The target, an ArsR family transcriptional regulator from Actinomycetes: MSATSAPLHHSKAELFRTLGHPVRIRVLELLEDRPMAVRELLADIEVESSSLSQQLAVLRRADLVTSTRRGGTVEYALATDRVAELLAAGRALLNVLP

The starting design, an 85-residue minibinder: SSNELITPEEMEEFIKLLREVRSGLSEEEKNYFVGFILILGYALAKGKIKTKEQLRKASEQLRKLLKDASEDFFAEAAVVVSSFN

The site spans two mostly helical stretches of the target. One carries F16 and L19. The other runs from E85 to P98 and displays the hydrophobic L86, L93, L94 and L97. Binder helix 2 lies across both, with helix 4 beside the first and helix 1 beside the second.

All structures here are modeled, so read every effect on binding as a prediction rather than a measurement. Mutations always refer to the binder, and each variant is made from and compared with the parent, the best design so far.

## Variant 1

Binder F36, I39 and F74 all meet target F16, with I39 also reaching target L15 and L19. Is F36->V/I39->T/F74->R predicted to bind worse?

Result: Yes, far worse. V36 and R74 make no lasting contact, and T39 only grazes the target. Stripping hydrophobic cover from target F16 is the likely cost.

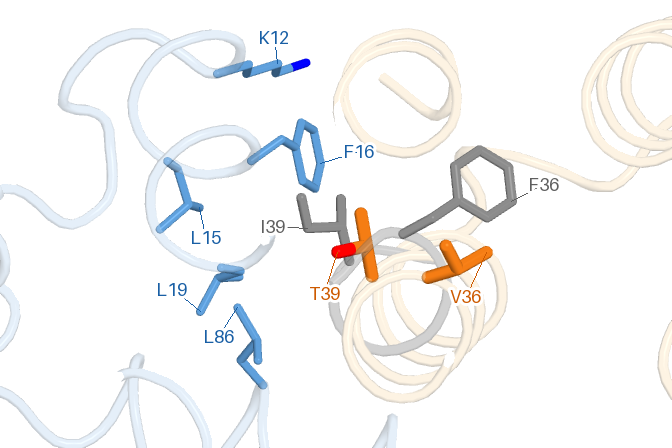
I39->T/F36->V, with old side chains in gray, new ones in orange, and target residues including L15, F16 and L19 in blue. Here and below, any dashes link polar atoms that lie close in one sampled model; the description keeps to bonds found in a majority of the models.

## Variant 2

Binder I15 rests on target V96 and binder A77 on target F16, while S82 skims target K12 and A13. Is modeled binding impaired by I15->V/A77->V/S82->P?

Result: Yes, severely. V15 keeps its partner, but V77 loses its own, and binder R22 lets go of the target's tail. Proline and valine both suit helices poorly, so helix 4 may be distorted.

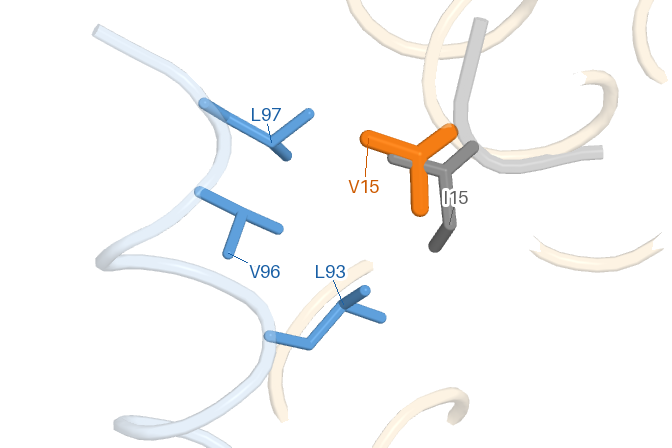
I15->V beside target L93, V96 and L97.

## Variant 3

Binder F36 and I39 press against target F16, and A45 brushes target A89. Does F36->M/I39->L/A45->V sacrifice predicted binding strength?

Result: No, strength is about the same, and the parent stays. M36 and L39 keep their predecessors' contacts, and V45 settles against target A89. Set beside variant 1, this suggests that positions 36 and 39 accept other sizeable hydrophobic residues.

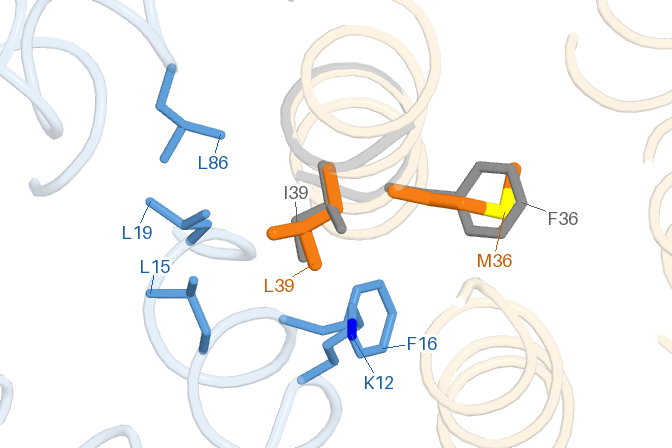
I39->L/F36->M beside target L15, F16 and L19.

## Variant 4

Binder I15 touches target V96, L18 lies against target L93 and L97, and N85 grazes target K12. Is I15->L/L18->Y/N85->D expected to bind worse?

Result: Yes, much worse. The binder can no longer be placed reliably on the target. Tyrosine may be too bulky at position 18, but there are no dependable contacts to check that against.

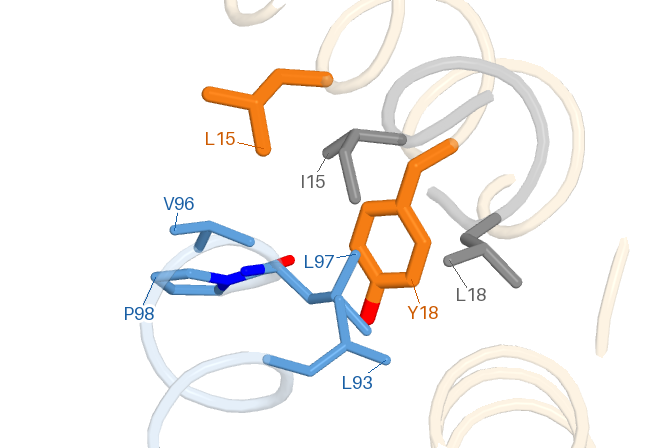
L18->Y/I15->L laid onto the parent's pose, near target L93, V96 and L97.

## Variant 5

Binder L18 and L40 share target L93, while F33 lightly touches target L97. Is predicted binding impaired by L18->F/F33->L/L40->S?

Result: Yes, heavily. The arrangement of the complex is again uncertain. A ring at position 18 is a recurring suspect, though serine at 40 also removes hydrophobic surface next to the target's leucines.

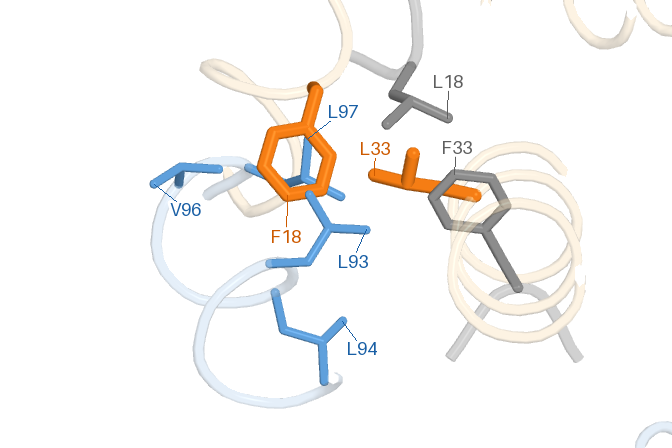
L18->F/F33->L overlaid on the parent's pose, near target L93, L94 and L97.

## Variant 6

Binder N31 meets target P22, Y42 covers target E85 and L86, and S82 sits at the fringe by target K12. Does N31->Y/Y42->N/S82->D sacrifice computed binding strength?

Result: Yes, a great deal. Y31 and D82 keep the old partners, but N42 reaches only target L86, and the salt bridge from binder K46 to target E85 disappears. The ring at 42 may support this whole edge of the interface.

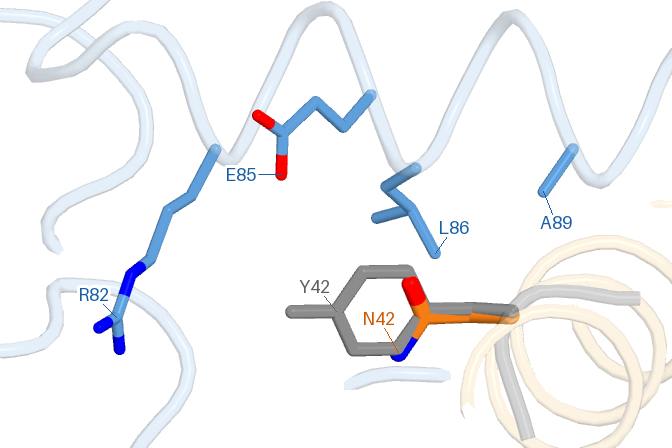
Y42->N beside target R82, E85, L86 and A89.

## Variant 7

Binder G35 scarcely reaches target F16 and L19, A45 skims target A89, and Q54 has no steady partner. Is G35->S/A45->K/Q54->D predicted to bind worse?

Result: No, better, and this becomes the parent. S35 nestles against target F16 and L19 and hydrogen-bonds to the backbone of that phenylalanine. K45 leans on target A89, while D54 stays out of contact. Serine plausibly fills a small gap while satisfying its hydroxyl, although the gain belongs to the three mutations together.

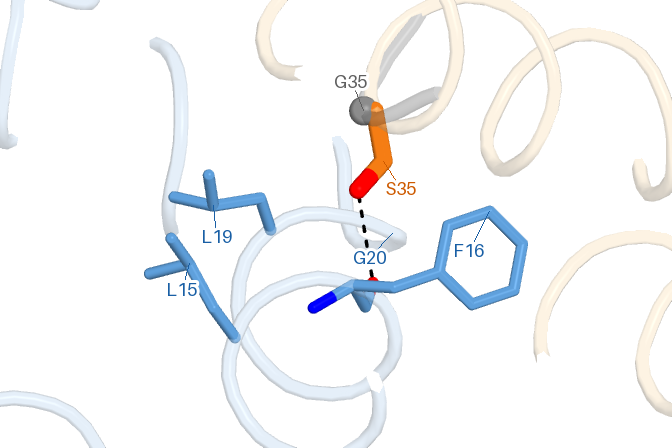
G35->S beside target L15, F16, L19 and G20.

## Variant 8

Binder S35 now bonds to target F16, F74 lies against the same residue, and I37 meets target L93, L94 and L97. Is modeled binding impaired by S35->D/I37->T/F74->L?

Result: Yes, drastically. No trustworthy binding geometry emerges. Burying a negative charge at 35 would probably be costly, as might putting a polar threonine among leucines.

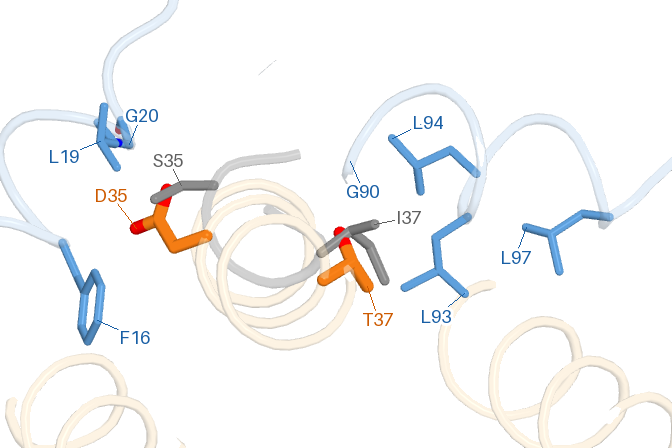
S35->D/I37->T with target F16, L19, L93 and L94.

## Variant 9

Binder L18 touches target L97 and V34 grazes target L94. Binder K46 pairs with target E85 but also sits near the positive target R82. Does L18->I/V34->I/K46->Y sacrifice predicted strength?

Result: No, it is roughly preserved, and the parent is kept. I18 meets target L93 and L97, I34 engages target L94, and Y46 rests on target E85. Added packing and relief from charge repulsion may offset the lost salt bridge.

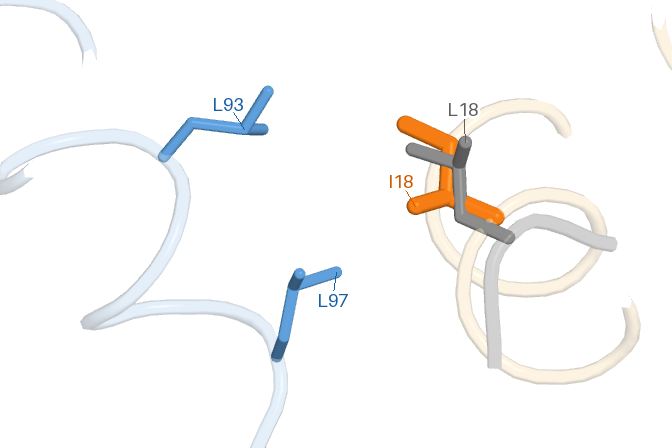
L18->I beside target L93 and L97.

## Variant 10

Binder N31 contacts target P22, L40 contacts target L93, and Y42 spans target E85 and L86. Is N31->L/L40->F/Y42->L expected to bind worse?

Result: Yes, far worse. The model cannot settle on a placement, leaving no contacts to explain why. All three replacements are hydrophobic, which suggests that greasiness is no substitute for shape.

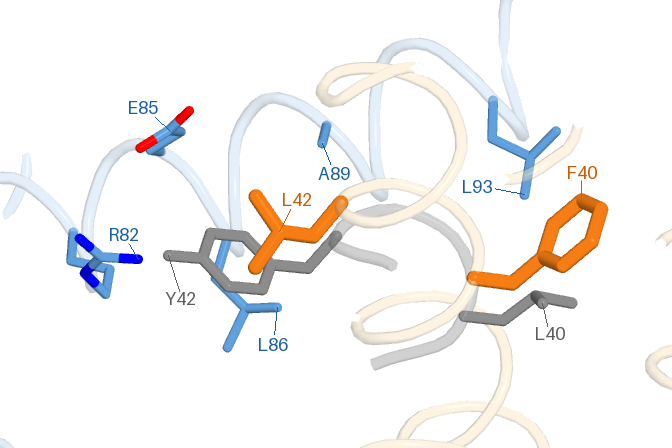
Y42->L/L40->F with target E85, L86, A89 and L93.

## Variant 11

Binder R22 hydrogen-bonds to the backbone of target L97 and P98. Binder I37 sits among target L93, L94 and L97, and A78 touches target F16. Is computed binding impaired by R22->M/I37->S/A78->V?

Result: No, it is about the same, so the parent stands. M22 lies against target L97 and P98, S37 retains only target L94, and V78 adds target A13. Nonpolar packing may compensate for the lost hydrogen bonds and the smaller residue at 37.

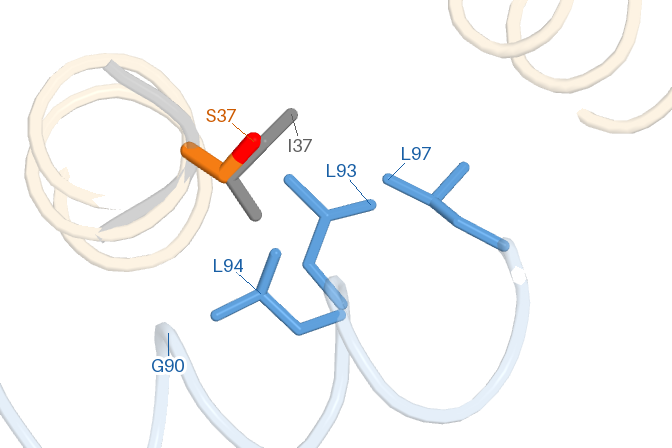
I37->S beside target G90, L93, L94 and L97.

## Variant 12

Binder R22 holds the target's tail, L38 fits against target L86, L87 and G90, and Y42 covers target E85 and L86. Does R22->Y/L38->M/Y42->R sacrifice modeled binding strength?

Result: Yes, by a wide margin. Y22 loses hold of the target, M38 adds target I25, and R42 trades target E85 for target L8 without forming a salt bridge. The losses at 22 and 42 may outweigh methionine's extra reach.

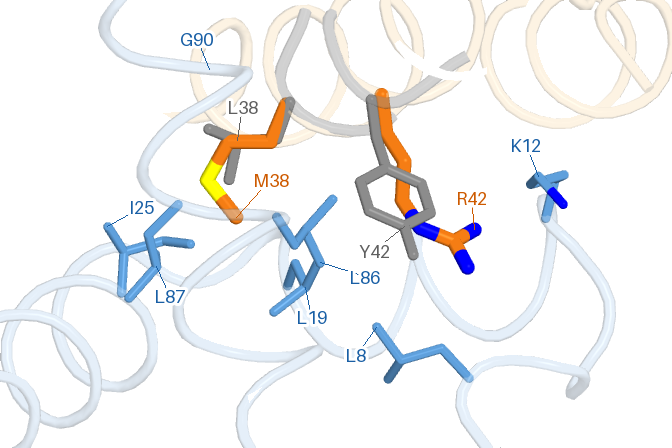
L38->M/Y42->R near target L8, I25, L86, L87 and G90.

## Variant 13

Binder F33 leans on target L97, K46 pairs with target E85, and V81 contacts target K12 and F16. Is F33->V/K46->G/V81->S predicted to bind worse?

Result: Yes, much worse. The binder's position becomes too uncertain to read contacts from. Every side chain shrinks, probably removing packing, and glycine may also loosen helix 2.

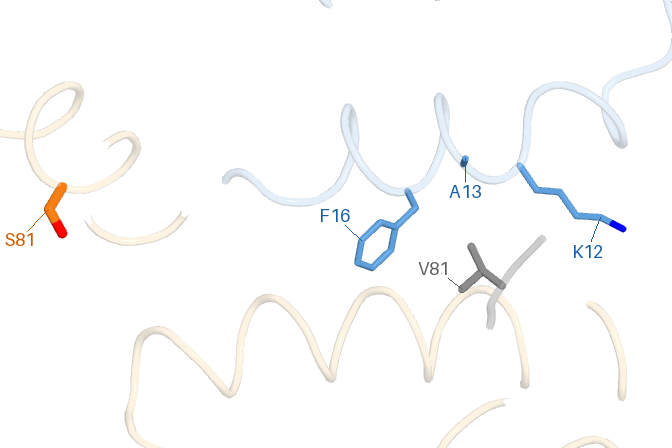
V81->S superimposed on the parent's pose, near target K12, A13 and F16.

## Variant 14

Binder M11 has no lasting target contact, S35 bonds to the backbone of target F16, and L38 sits over target G90. Is predicted binding impaired by M11->L/S35->V/L38->Y?

Result: Yes, badly. L11 remains uninvolved, and V35 keeps the packing but loses the hydrogen bond. Y38 adds target I25 and L94 and bonds to target E29, yet binder F33 and F36 lose their contacts. The extra bulk may shift helix 2.

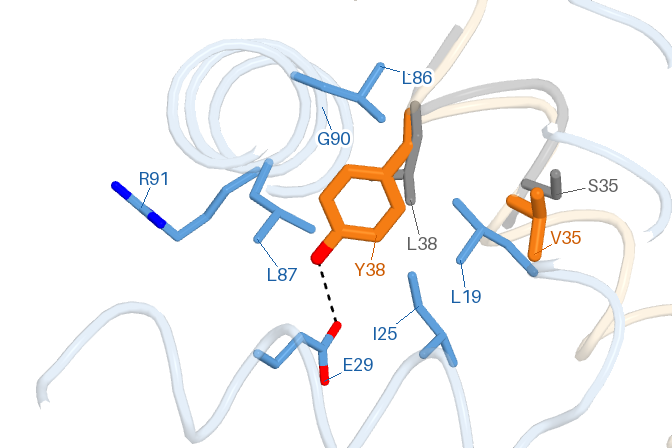
L38->Y/S35->V near target L19, I25, E29 and G90.

## Variant 15

Binder L38 meets target L86, L87 and G90, L44 brushes target L93, and A77 touches target F16. Does L38->M/L44->W/A77->S sacrifice expected binding strength?

Result: Yes, a large amount. M38 again extends to target I25, W44 finds no steady partner, and S77 keeps its contact. Elsewhere, binder Y32 loses target F16 and G20, while binder E71 gains a salt bridge to target R17. These mixed changes do not clearly explain the drop.

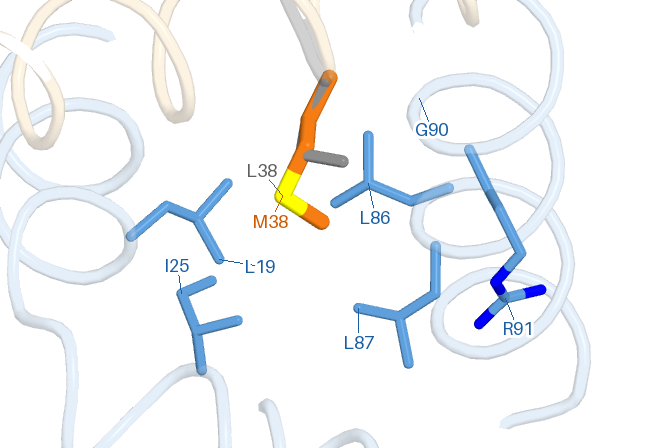
L38->M beside target I25, L86, L87 and G90.

## Variant 16

Binder E10 makes no regular contact, S35 hydrogen-bonds to target F16, and F84 skims target K12. Is E10->D/S35->V/F84->L modeled to bind worse?

Result: Yes, far worse. Neither D10 nor L84 engages the target. V35 touches target F16, L19 and I25 but has no hydroxyl to offer. With the other mutations so peripheral, valine is the likeliest cause, through its branched shape or the missing bond.

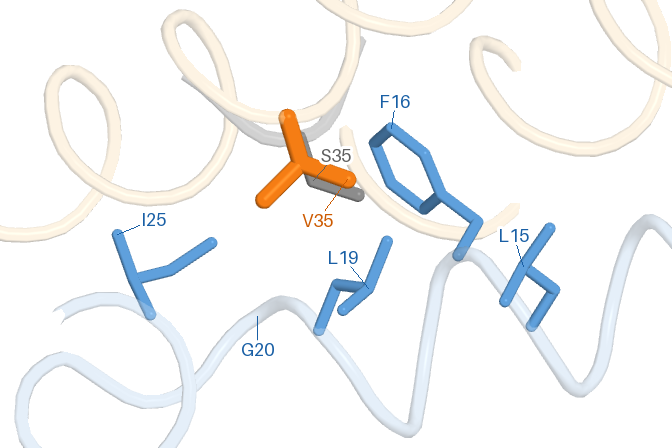
S35->V beside target F16, L19, G20 and I25.

## Variant 17

Binder R22 bonds to the target's tail, L38 contacts target L86, L87 and G90, and F84 grazes target K12. Is computed binding impaired by R22->M/L38->I/F84->Y?

Result: Yes, it is impaired. M22 touches target L97 without the hydrogen bonds, I38 loses target L87, and Y84 has no stable contact. Because R22->M is tolerated in variant 11, suspicion falls on isoleucine's shape at 38, though the accompanying mutations differ.

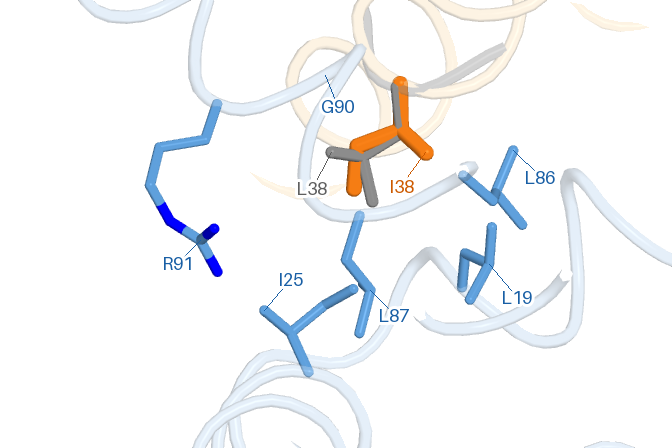
L38->I beside target L19, L86, L87 and G90.

## Variant 18

Binder G41 only just reaches target A89 and L93, F73 has no steady partner, and F84 brushes target K12. Does G41->A/F73->N/F84->L sacrifice predicted binding strength?

Result: No, strength improves, making this the new parent. A41 sits against target A89 and L93, while N73 and L84 stay off the interface. Binder A75 gains target F16 and V79 gains target K12, though binder F36 loses its contact. Alanine probably fills a gap and steadies helix 2, but the other mutations may help indirectly.

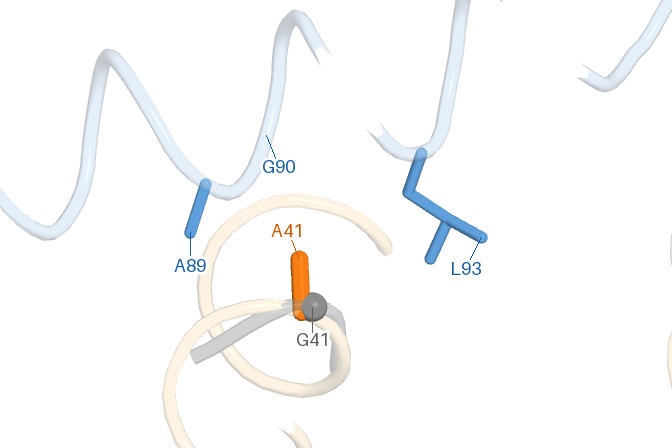
G41->A beside target A89, G90 and L93.

## Variant 19

Binder S35 and F74 both engage target F16, and L40 rests on target L93. Is S35->T/L40->F/F74->Y expected to bind worse?

Result: Yes, far worse. The modeled complex is unreliable, so any reason is tentative. Threonine keeps a hydroxyl but may crowd position 35, and L40->F also appears in the similarly unsettled variant 10.

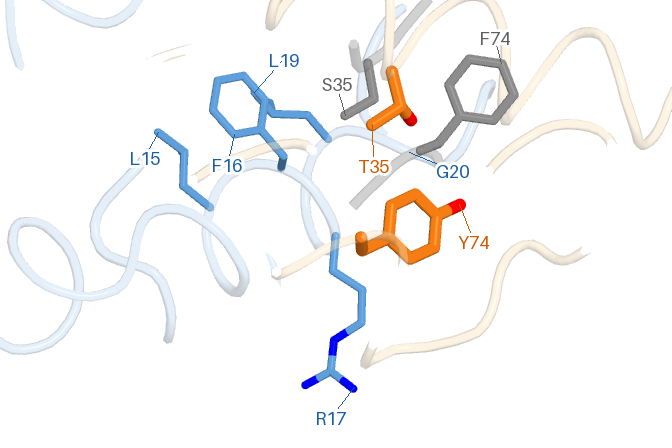
S35->T/F74->Y with target F16, R17, L19 and G20.

## The best design

Variant 18 is the best overall, combining G35->S/A45->K/Q54->D with G41->A/F73->N/F84->L. It is predicted to bind far better than the starting design, with a confidently modeled interface.

Its sequence: SSNELITPEEMEEFIKLLREVRSGLSEEEKNYFVSFILILAYALKKGKIKTKEDLRKASEQLRKLLKDASEDNFAEAAVVVSSLN

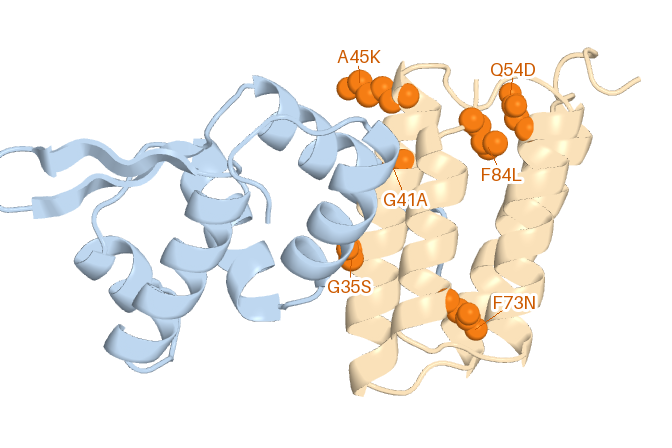
The final complex, with the target in pale blue, the binder in pale orange, and side chains that differ from the start as orange spheres.

## What this target wants

The predictions favor a closely fitted binder helix 2, with small side chains where it approaches the target most tightly. Both gains include replacing a glycine: serine at 35 bonds to the backbone of target F16, and alanine at 41 meets target A89 and L93. Neither change is tested alone.

Around them, the favored binder keeps leucine at 38 and 40, a sizeable aliphatic residue at 39, and tyrosine at 42 over target E85 and L86. Binder Y32, F74, A75 and A78 help enclose target F16. Near the target's tail, leucine or isoleucine suits binder position 18. The polar links from binder R22 and K46 appear replaceable when other packing accompanies the change.

The predictions argue against charged or branched residues at binder position 35, aromatic rings at 18 or 40, replacing L38 or Y42, and proline in helix 4, though each warning rests on combined mutations. Above all, they favor filling small gaps while keeping the target's hydrophobic surface covered, and give little reward for bulk that merely reaches more neighbors.